# Substitutions at the interface of a minibinder with a CASTOR ACT domain-containing protein

Target, a CASTOR ACT domain-containing protein (possibly a single domain of it): MANHNPRDYFRNGTVYVWKETFAVVKAKRPLSGSFAIVHDRKETNEITAVIDQTKLEAHKEDIIEFDGDWKIITFDMILPLDMVGWLAEITDEFAEEGISILVLSSYSTDHVLVQSYDLKKAIKKLESLGSRVTEK

Starting minibinder, 79 residues: SERIERLLRRLPDLLERFAERAAEEIARVPDGEVVDLPIDDDEISLTATREGDRAVRTATASVEDLGIAFAIGRERPLS

Predicted complex (target, then binder):
């Protein structure tokens, strides 16, 4: 009853969509002003960065390749007792809709990236689950 | 799905279990270098990098048939 109702995971927090459109970038080195930086075990001299895609030109000398048109949805807390259950649930809900995602999680904050063309569908799904979605 | 839930329980656990080893490995490499932290897991990759006086650990996993990727990171100061 308590923690297996999907709506319980979604009612207690606010969700922000960042106004920027981002690119997921493979880079030679960390890029200043990145939203997030991730290291991947496949390459030791290679970094994945998430940056405002309007900044791609400014970093072009350090960019190996990029995948643009990502939107970021940030889940602004609530500290659920079962963070793993929350992430699993949102992952399952988006997979049912055919929405590909990249999940970026730090200790305090979770971000889900979706392609721009999936954003409206993602927002509608979140709202159907009880979330209030705002723009930041 | 149980597959996703089991994967997500393992990512934070691995990050904590290898925190000390990551700091030890990272202390010996130049700033900005990435160290692969070999683990006995066929779905999860664990890496560490040195960012100044901090060690950043990242666990990554992909579920390609579902179009899902995870990157979960933790950082701590180098002692």
């Amino acid at each position: 009853m308590a923690n297996h109702n999907p709506r319980d995971y979604f009612r207690n927090g606010t969700v922000y969509v960042w106004k920027e459109t981002f690119a997921v970038v493979k880079a030679k080195r960390p890029l200043s002003g990145s939203f997030a930086i991730v290291h991947d075990r496949k390459e030791t001299n290679e970094i994945t960065a998430v940056i405002d895609q309007t900044k791609l030109e400014a970093h072009k000398e350090d960019i190996i390749e990029f995948d643009g048109d990502w939107k970021i949805i940030t889940f602004d807390m609530i500290l659920p007792l079962d963070m793993v259950g929350w992430l699993a649930e949102i992952t399952d809900e988006f997979a049912e809709e055919g929405i590909s995602i990249l999940v970026l999680s730090s200790y305090s904050t979770d971000h889900v990236l979706v392609q721009s063309y999936d954003l409206k569908k993602a927002i509608k799904k979140l709202e159907s689950l009880g979330s209030r979605v705002t723009e930041k | 799905s149980e597959r996703i839930e089991r994967l997500l329980r393992r990512l934070p656990d691995l990050l904590e279990r290898f925190a000390e080893r990551a700091a030890e490995e990272i202390a010996r490499v130049p700033d900005g270098e990435v160290v692969d932290l070999p683990i006995d897991d066929d779905e999860i990759s664990l890496t560490a990098t040195r960012e100044g006086d901090r060690a950043v650990r990242t666990a990554t996993a992909s579920v390609e048939d579902l179009g899902i990727a995870f990157a979960i990171g933790r950082e701590r100061p180098l002692s």

The site had three parts. Binder strand 4 paired with the target strand from I101 to S105 through backbone hydrogen bonds. Binder helix 1 lay against the target's helical residues V84, L87, A88 and T91. Binder strands 1 and 2 met a polar patch around target H39, D40 and R41. All structures were computed, and each binding outcome was predicted from a modelled interface rather than measured.

## The binder strands and helix 1

V34P, in binder strand 1, gave a poorer predicted binder than the starting design. V34 had rested against target H39, whereas the variant could not be placed reliably on the target. Proline lacks an amide hydrogen and restricts the backbone, so it may have distorted the strand.

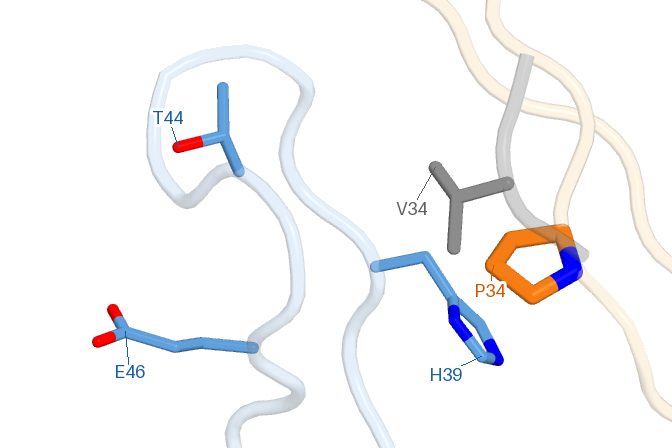
Binder V34P beside target H39, T44 and E46, with the old side chain in gray, the new one in orange and target residues in blue. Throughout, dashed lines are the polar contacts of just the one model drawn; only those that persist from model to model count as bonds in the text.

Combining L8I in helix 1 with A69Y in strand 4 also produced a poorer predicted binder. L8 had contacted target L87 and A88, and the A69 backbone had paired with target I101 and V103. No dependable binding arrangement emerged. Tyrosine may have crowded the paired strands, although this variant did not separate the two substitutions.

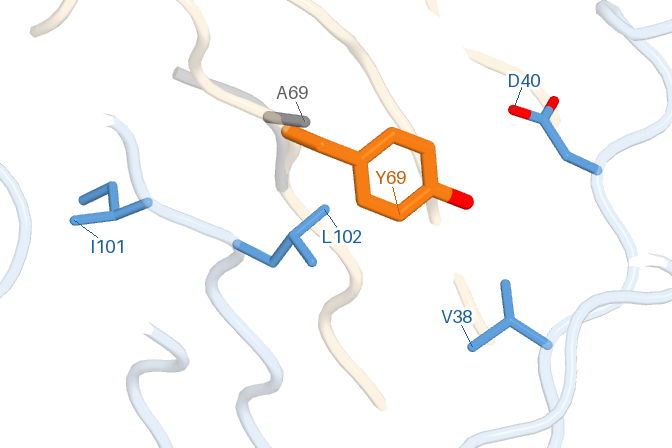
Binder A69Y with target V38, D40, I101 and L102.

The variant carrying T47W in strand 2 and F70Y in strand 4 was a far poorer predicted binder. T47 had hydrogen-bonded to the backbone of target H39 and touched D40 and R41, while F70 had lain against target V103. The new contacts were uncertain. A bulky indole at the polar patch or a hydroxyl in a nonpolar contact could each have been costly.

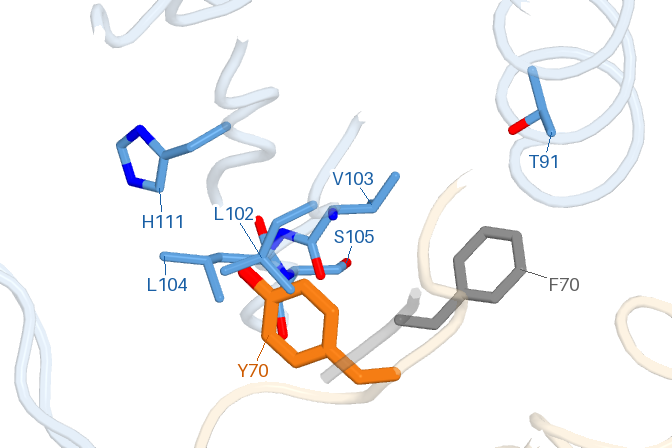
Binder F70Y, overlaid on the earlier design's pose, with target T91, L102 to S105 and H111.

T58R in strand 3, together with I68P in strand 4, likewise yielded a far poorer predicted binder. T58 had only grazed target V38 and H39, but I68 had sat against target T91 and I101. The variant had no well-defined placement. Proline plausibly disturbed the pairing strand, though an effect of arginine could not be excluded. The starting design remained the running best.

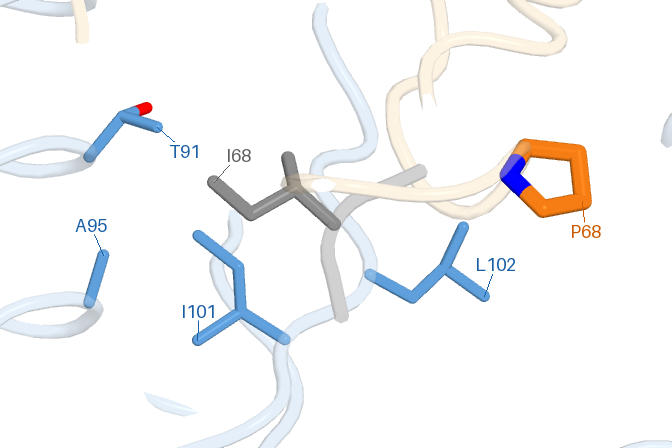
Binder I68P, superimposed on the earlier design's pose, near target T91, A95, I101 and L102.

## The strand pairing and the polar patch

G73M, in strand 4, made a far better predicted binder and was carried forward. Methionine kept the backbone hydrogen bonding to target S105 and added a side-chain contact with target V38. Elsewhere, binder V34 reached target K42 and binder D36 hydrogen-bonded to that residue's backbone, while binder S45 lost its packing against target R41. The gain probably came from covering a hydrophobic side chain beyond glycine's reach, perhaps helped by methionine's greater preference for a strand.

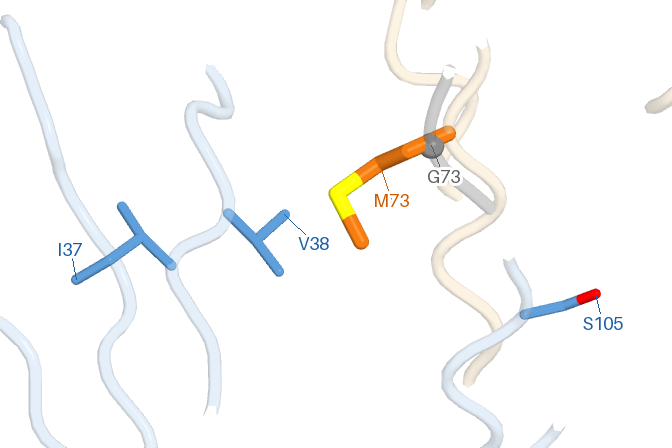
Binder G73M with target I37, V38 and S105.

With D36W in strand 1, the design became a far poorer predicted binder than the new running best. D36 had touched target K42 and bonded to its backbone, despite lying near the like-charged target E43. Tryptophan removed that charge, but the complex could no longer be modelled with confidence. Its ring may have been too large for this polar surface.

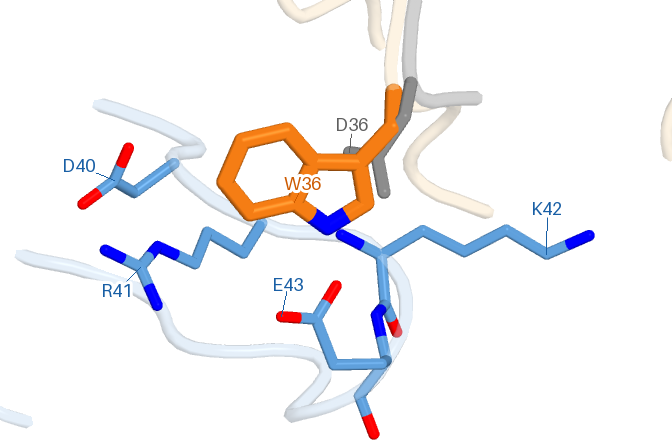
Binder D36W, laid over the earlier design's pose, beside target D40, R41, K42 and E43.

A69L resulted in a far poorer predicted binder as well. Leucine preserved the backbone pairing with target I101 and V103 and added contact with target L102. Other contacts shifted: binder V34 lost its packing and D36 its hydrogen bond with target K42, binder T47 exchanged target D40 for R41, and binder F70 reached target T91. Accommodating the larger side chain may have displaced the binder, consistent with the earlier variant containing A69Y.

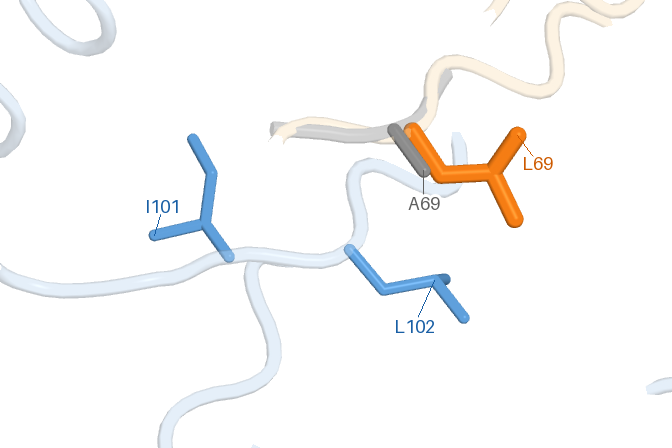
Binder A69L next to target I101 and L102.

L11M in helix 1 and A69G in strand 4 together gave a better predicted binder, and both joined the running best. Neither leucine nor methionine at position 11 touched the target consistently, and G69 paired with target I101 and V103 as alanine had. The contacts therefore did not explain the gain. A preference for minimal bulk at position 69 would fit the leucine and tyrosine variants, but neither substitution was tested alone.

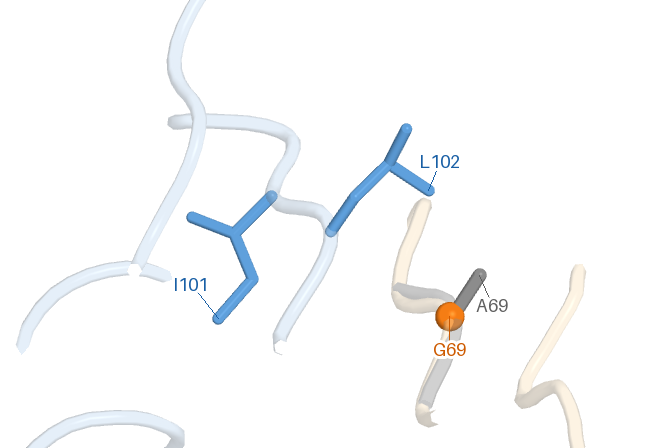
Binder A69G alongside target I101 and L102.

V34A left predicted binding about the same and was not retained. Alanine still touched target H39 but no longer reached K42, suggesting that valine's contact with the lysine contributed little. This tolerance also supported a backbone explanation for V34P.

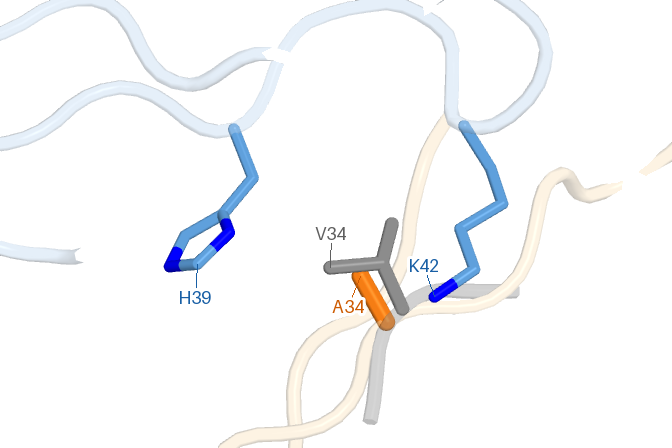
Binder V34A with target H39 and K42.

A far poorer predicted binder came from pairing E51H in strand 2 with I72K in strand 4. E51 had made only marginal contact with target H39, whereas I72 had packed against target S105. The variant's position on the target was unresolved. Replacing a strand-favoring isoleucine with a charge that might be partly buried was one possible cause, but the histidine could also have contributed.

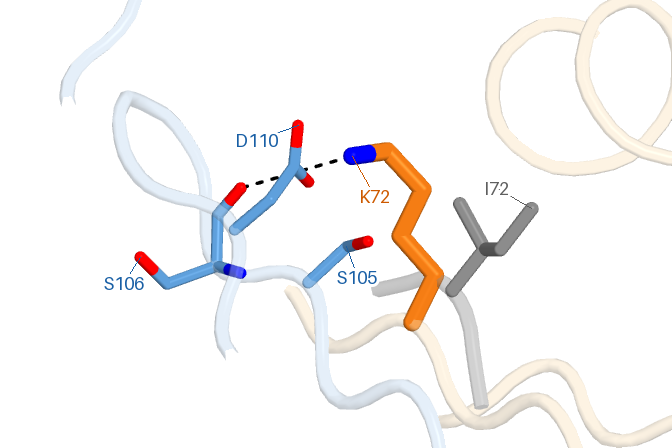
Binder I72K near target S105, S106 and D110.

## The target's helical face

I68Y was a far poorer predicted binder than the running best. Tyrosine retained the contacts with target T91 and I101, extended to target A95 and S100, and hydrogen-bonded to the backbones of T91 and A95. Binder I4, however, lost contact with target A88. The longer side chain may have eased helix 1 away from the target, at a cost that its added interactions did not offset.

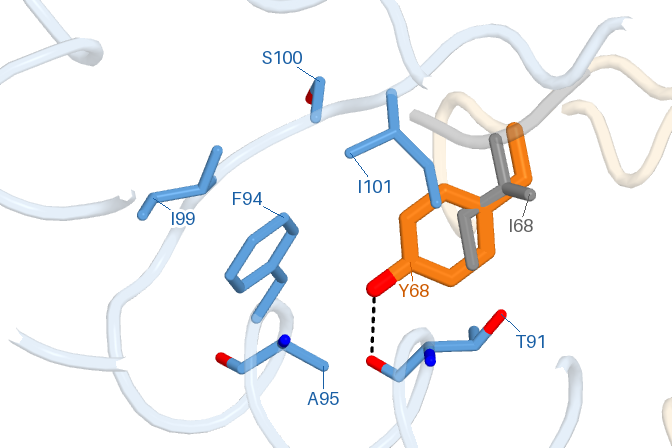
Binder I68Y among target T91, F94, A95, I99, S100 and I101.

On its own, L8I gave a comparable predicted binder, and leucine was kept. Isoleucine maintained the contacts with target L87 and A88 and also touched V84, so this nonpolar surface appeared to accept either isomer. That pointed to A69Y as the liability in the earlier pair, although the background had since changed.

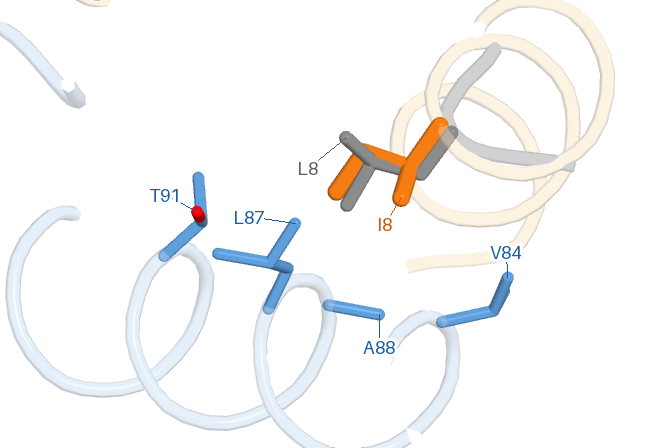
Binder L8I facing target V84, L87, A88 and T91.

P12Y, in helix 1, produced a better predicted binder and became part of the running best. Proline had scarcely reached target V84, whereas tyrosine packed against it and hydrogen-bonded to target S105. Binder R9 also formed a salt bridge with target D82, though binder E5 came close to the same negative charge. Tyrosine probably suited the position by offering a ring to the nonpolar helix and a hydroxyl to the nearby strand. Removing proline may also have steadied the binder helix.

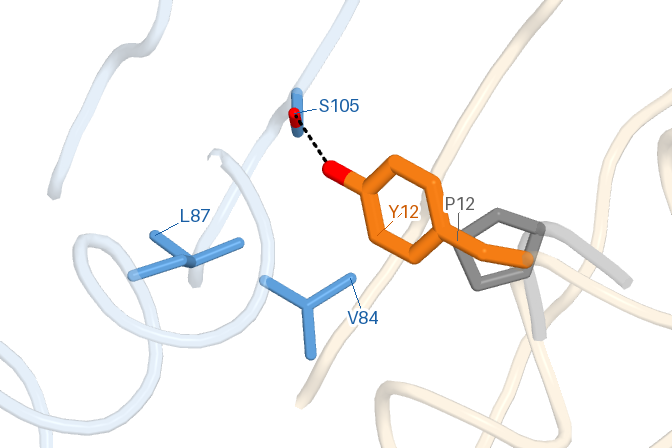
Binder P12Y with target V84, L87 and S105.

## The polar patch and strand 4

S45R, in strand 2, made neither a better nor a poorer predicted binder and was not carried forward. Serine had brushed target R41, and arginine only skimmed target D40, R41 and K42. Target K42 lost both a salt bridge with binder E33 and its backbone hydrogen bond with binder D36, suggesting that neither interaction was essential.

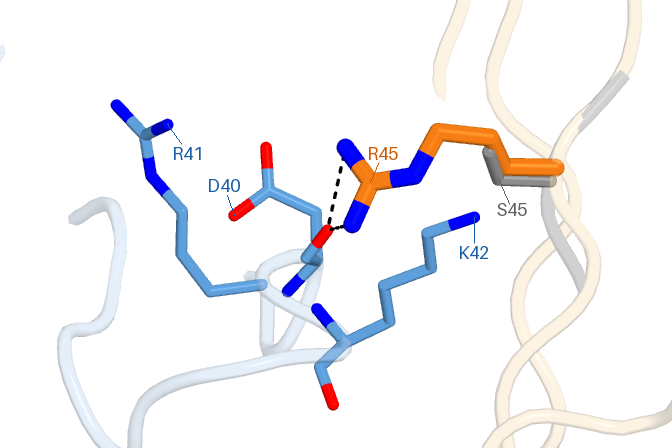
Binder S45R beside target D40, R41 and K42.

Introducing D36N with I68D led to a poorer predicted binder. N36 kept contact with target R41 and avoided the repulsion from E43, but no longer engaged K42. D68 hydrogen-bonded to the backbone of target I101 in place of isoleucine's packing on T91 and I101. Binder Y12 gained contact with target M83 and L87, and the binder L66 backbone bonded to target S100, while binder S1 lost a hydrogen bond to target D92 and binder E5 moved away from target D82 and A88. Lost nonpolar packing at position 68 was a plausible cause, but was not isolated.

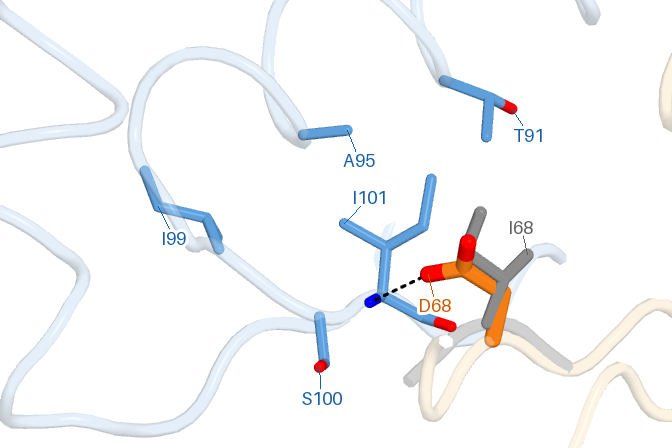
Binder I68D with target T91, A95, I99, S100 and I101.

V34Y in strand 1 with T49Q in strand 2 gave a roughly equivalent predicted binder, leaving the running best unchanged. Y34 kept valine's contacts with target H39 and K42 and hydrogen-bonded to the backbone of target E46. Q49 still packed on target H39 and now also bonded to it, and binder D36 bonded to the backbone of target E43. Meanwhile, binder Y12 traded its bond to target S105 for contact with M83 and L87, and binder E5 left target A88. The new polar bonds may have done little more than replace bonds to water, or been offset by these losses.

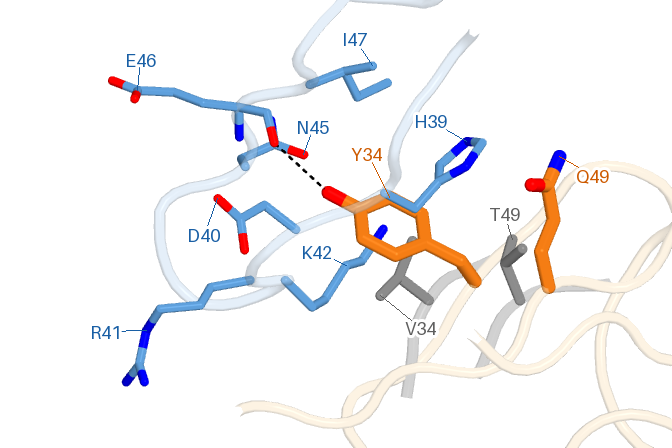
Binder V34Y and T49Q with target H39 to K42 and N45 to I47.

## The complete interface

The best design overall carried L11M, P12Y, A69G and G73M. It was a far better predicted binder than the start, with a confidently modelled interface.

Its sequence was: SERIERLLRRMYDLLERFAERAAEEIARVPDGEVVDLPIDDDEISLTATREGDRAVRTATASVEDLGIGFAIMRERPLS

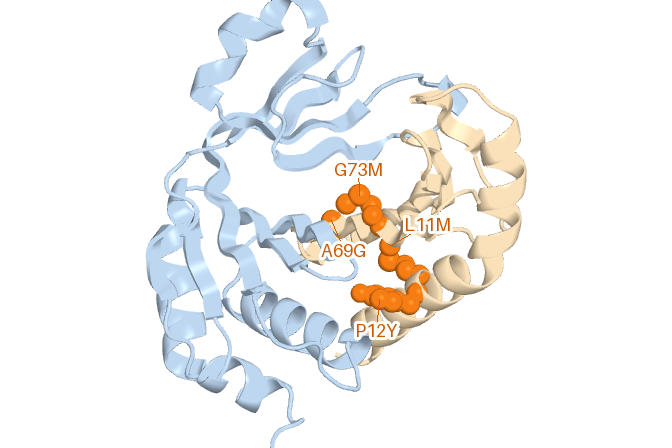
The whole final complex, with the target in pale blue, the binder in pale orange and the side chains that differ from the start as orange spheres.

The predictions favored a binder whose residues 67 to 73 formed a regular strand paired with target I101 to S105. Along it, they preferred a medium-sized aliphatic residue at 68, glycine or alanine at 69, and a hydrophobic side chain at 73 long enough to reach target V38. Nonpolar F70 and I72 appeared worth keeping, though both were changed only in double variants. On helix 1, they favored leucine or isoleucine at 8 and tyrosine at 12, bridging target V84 and S105.

The polar patch tolerated several substitutions at binder positions 34, 45 and 49 without a predicted gain. The predictions disfavored proline in the contacting strands, bulky residues at 36, 68 and 69 and, less certainly, charges at 68 and 72. Added contacts appeared to help only where the side chain fitted the available space.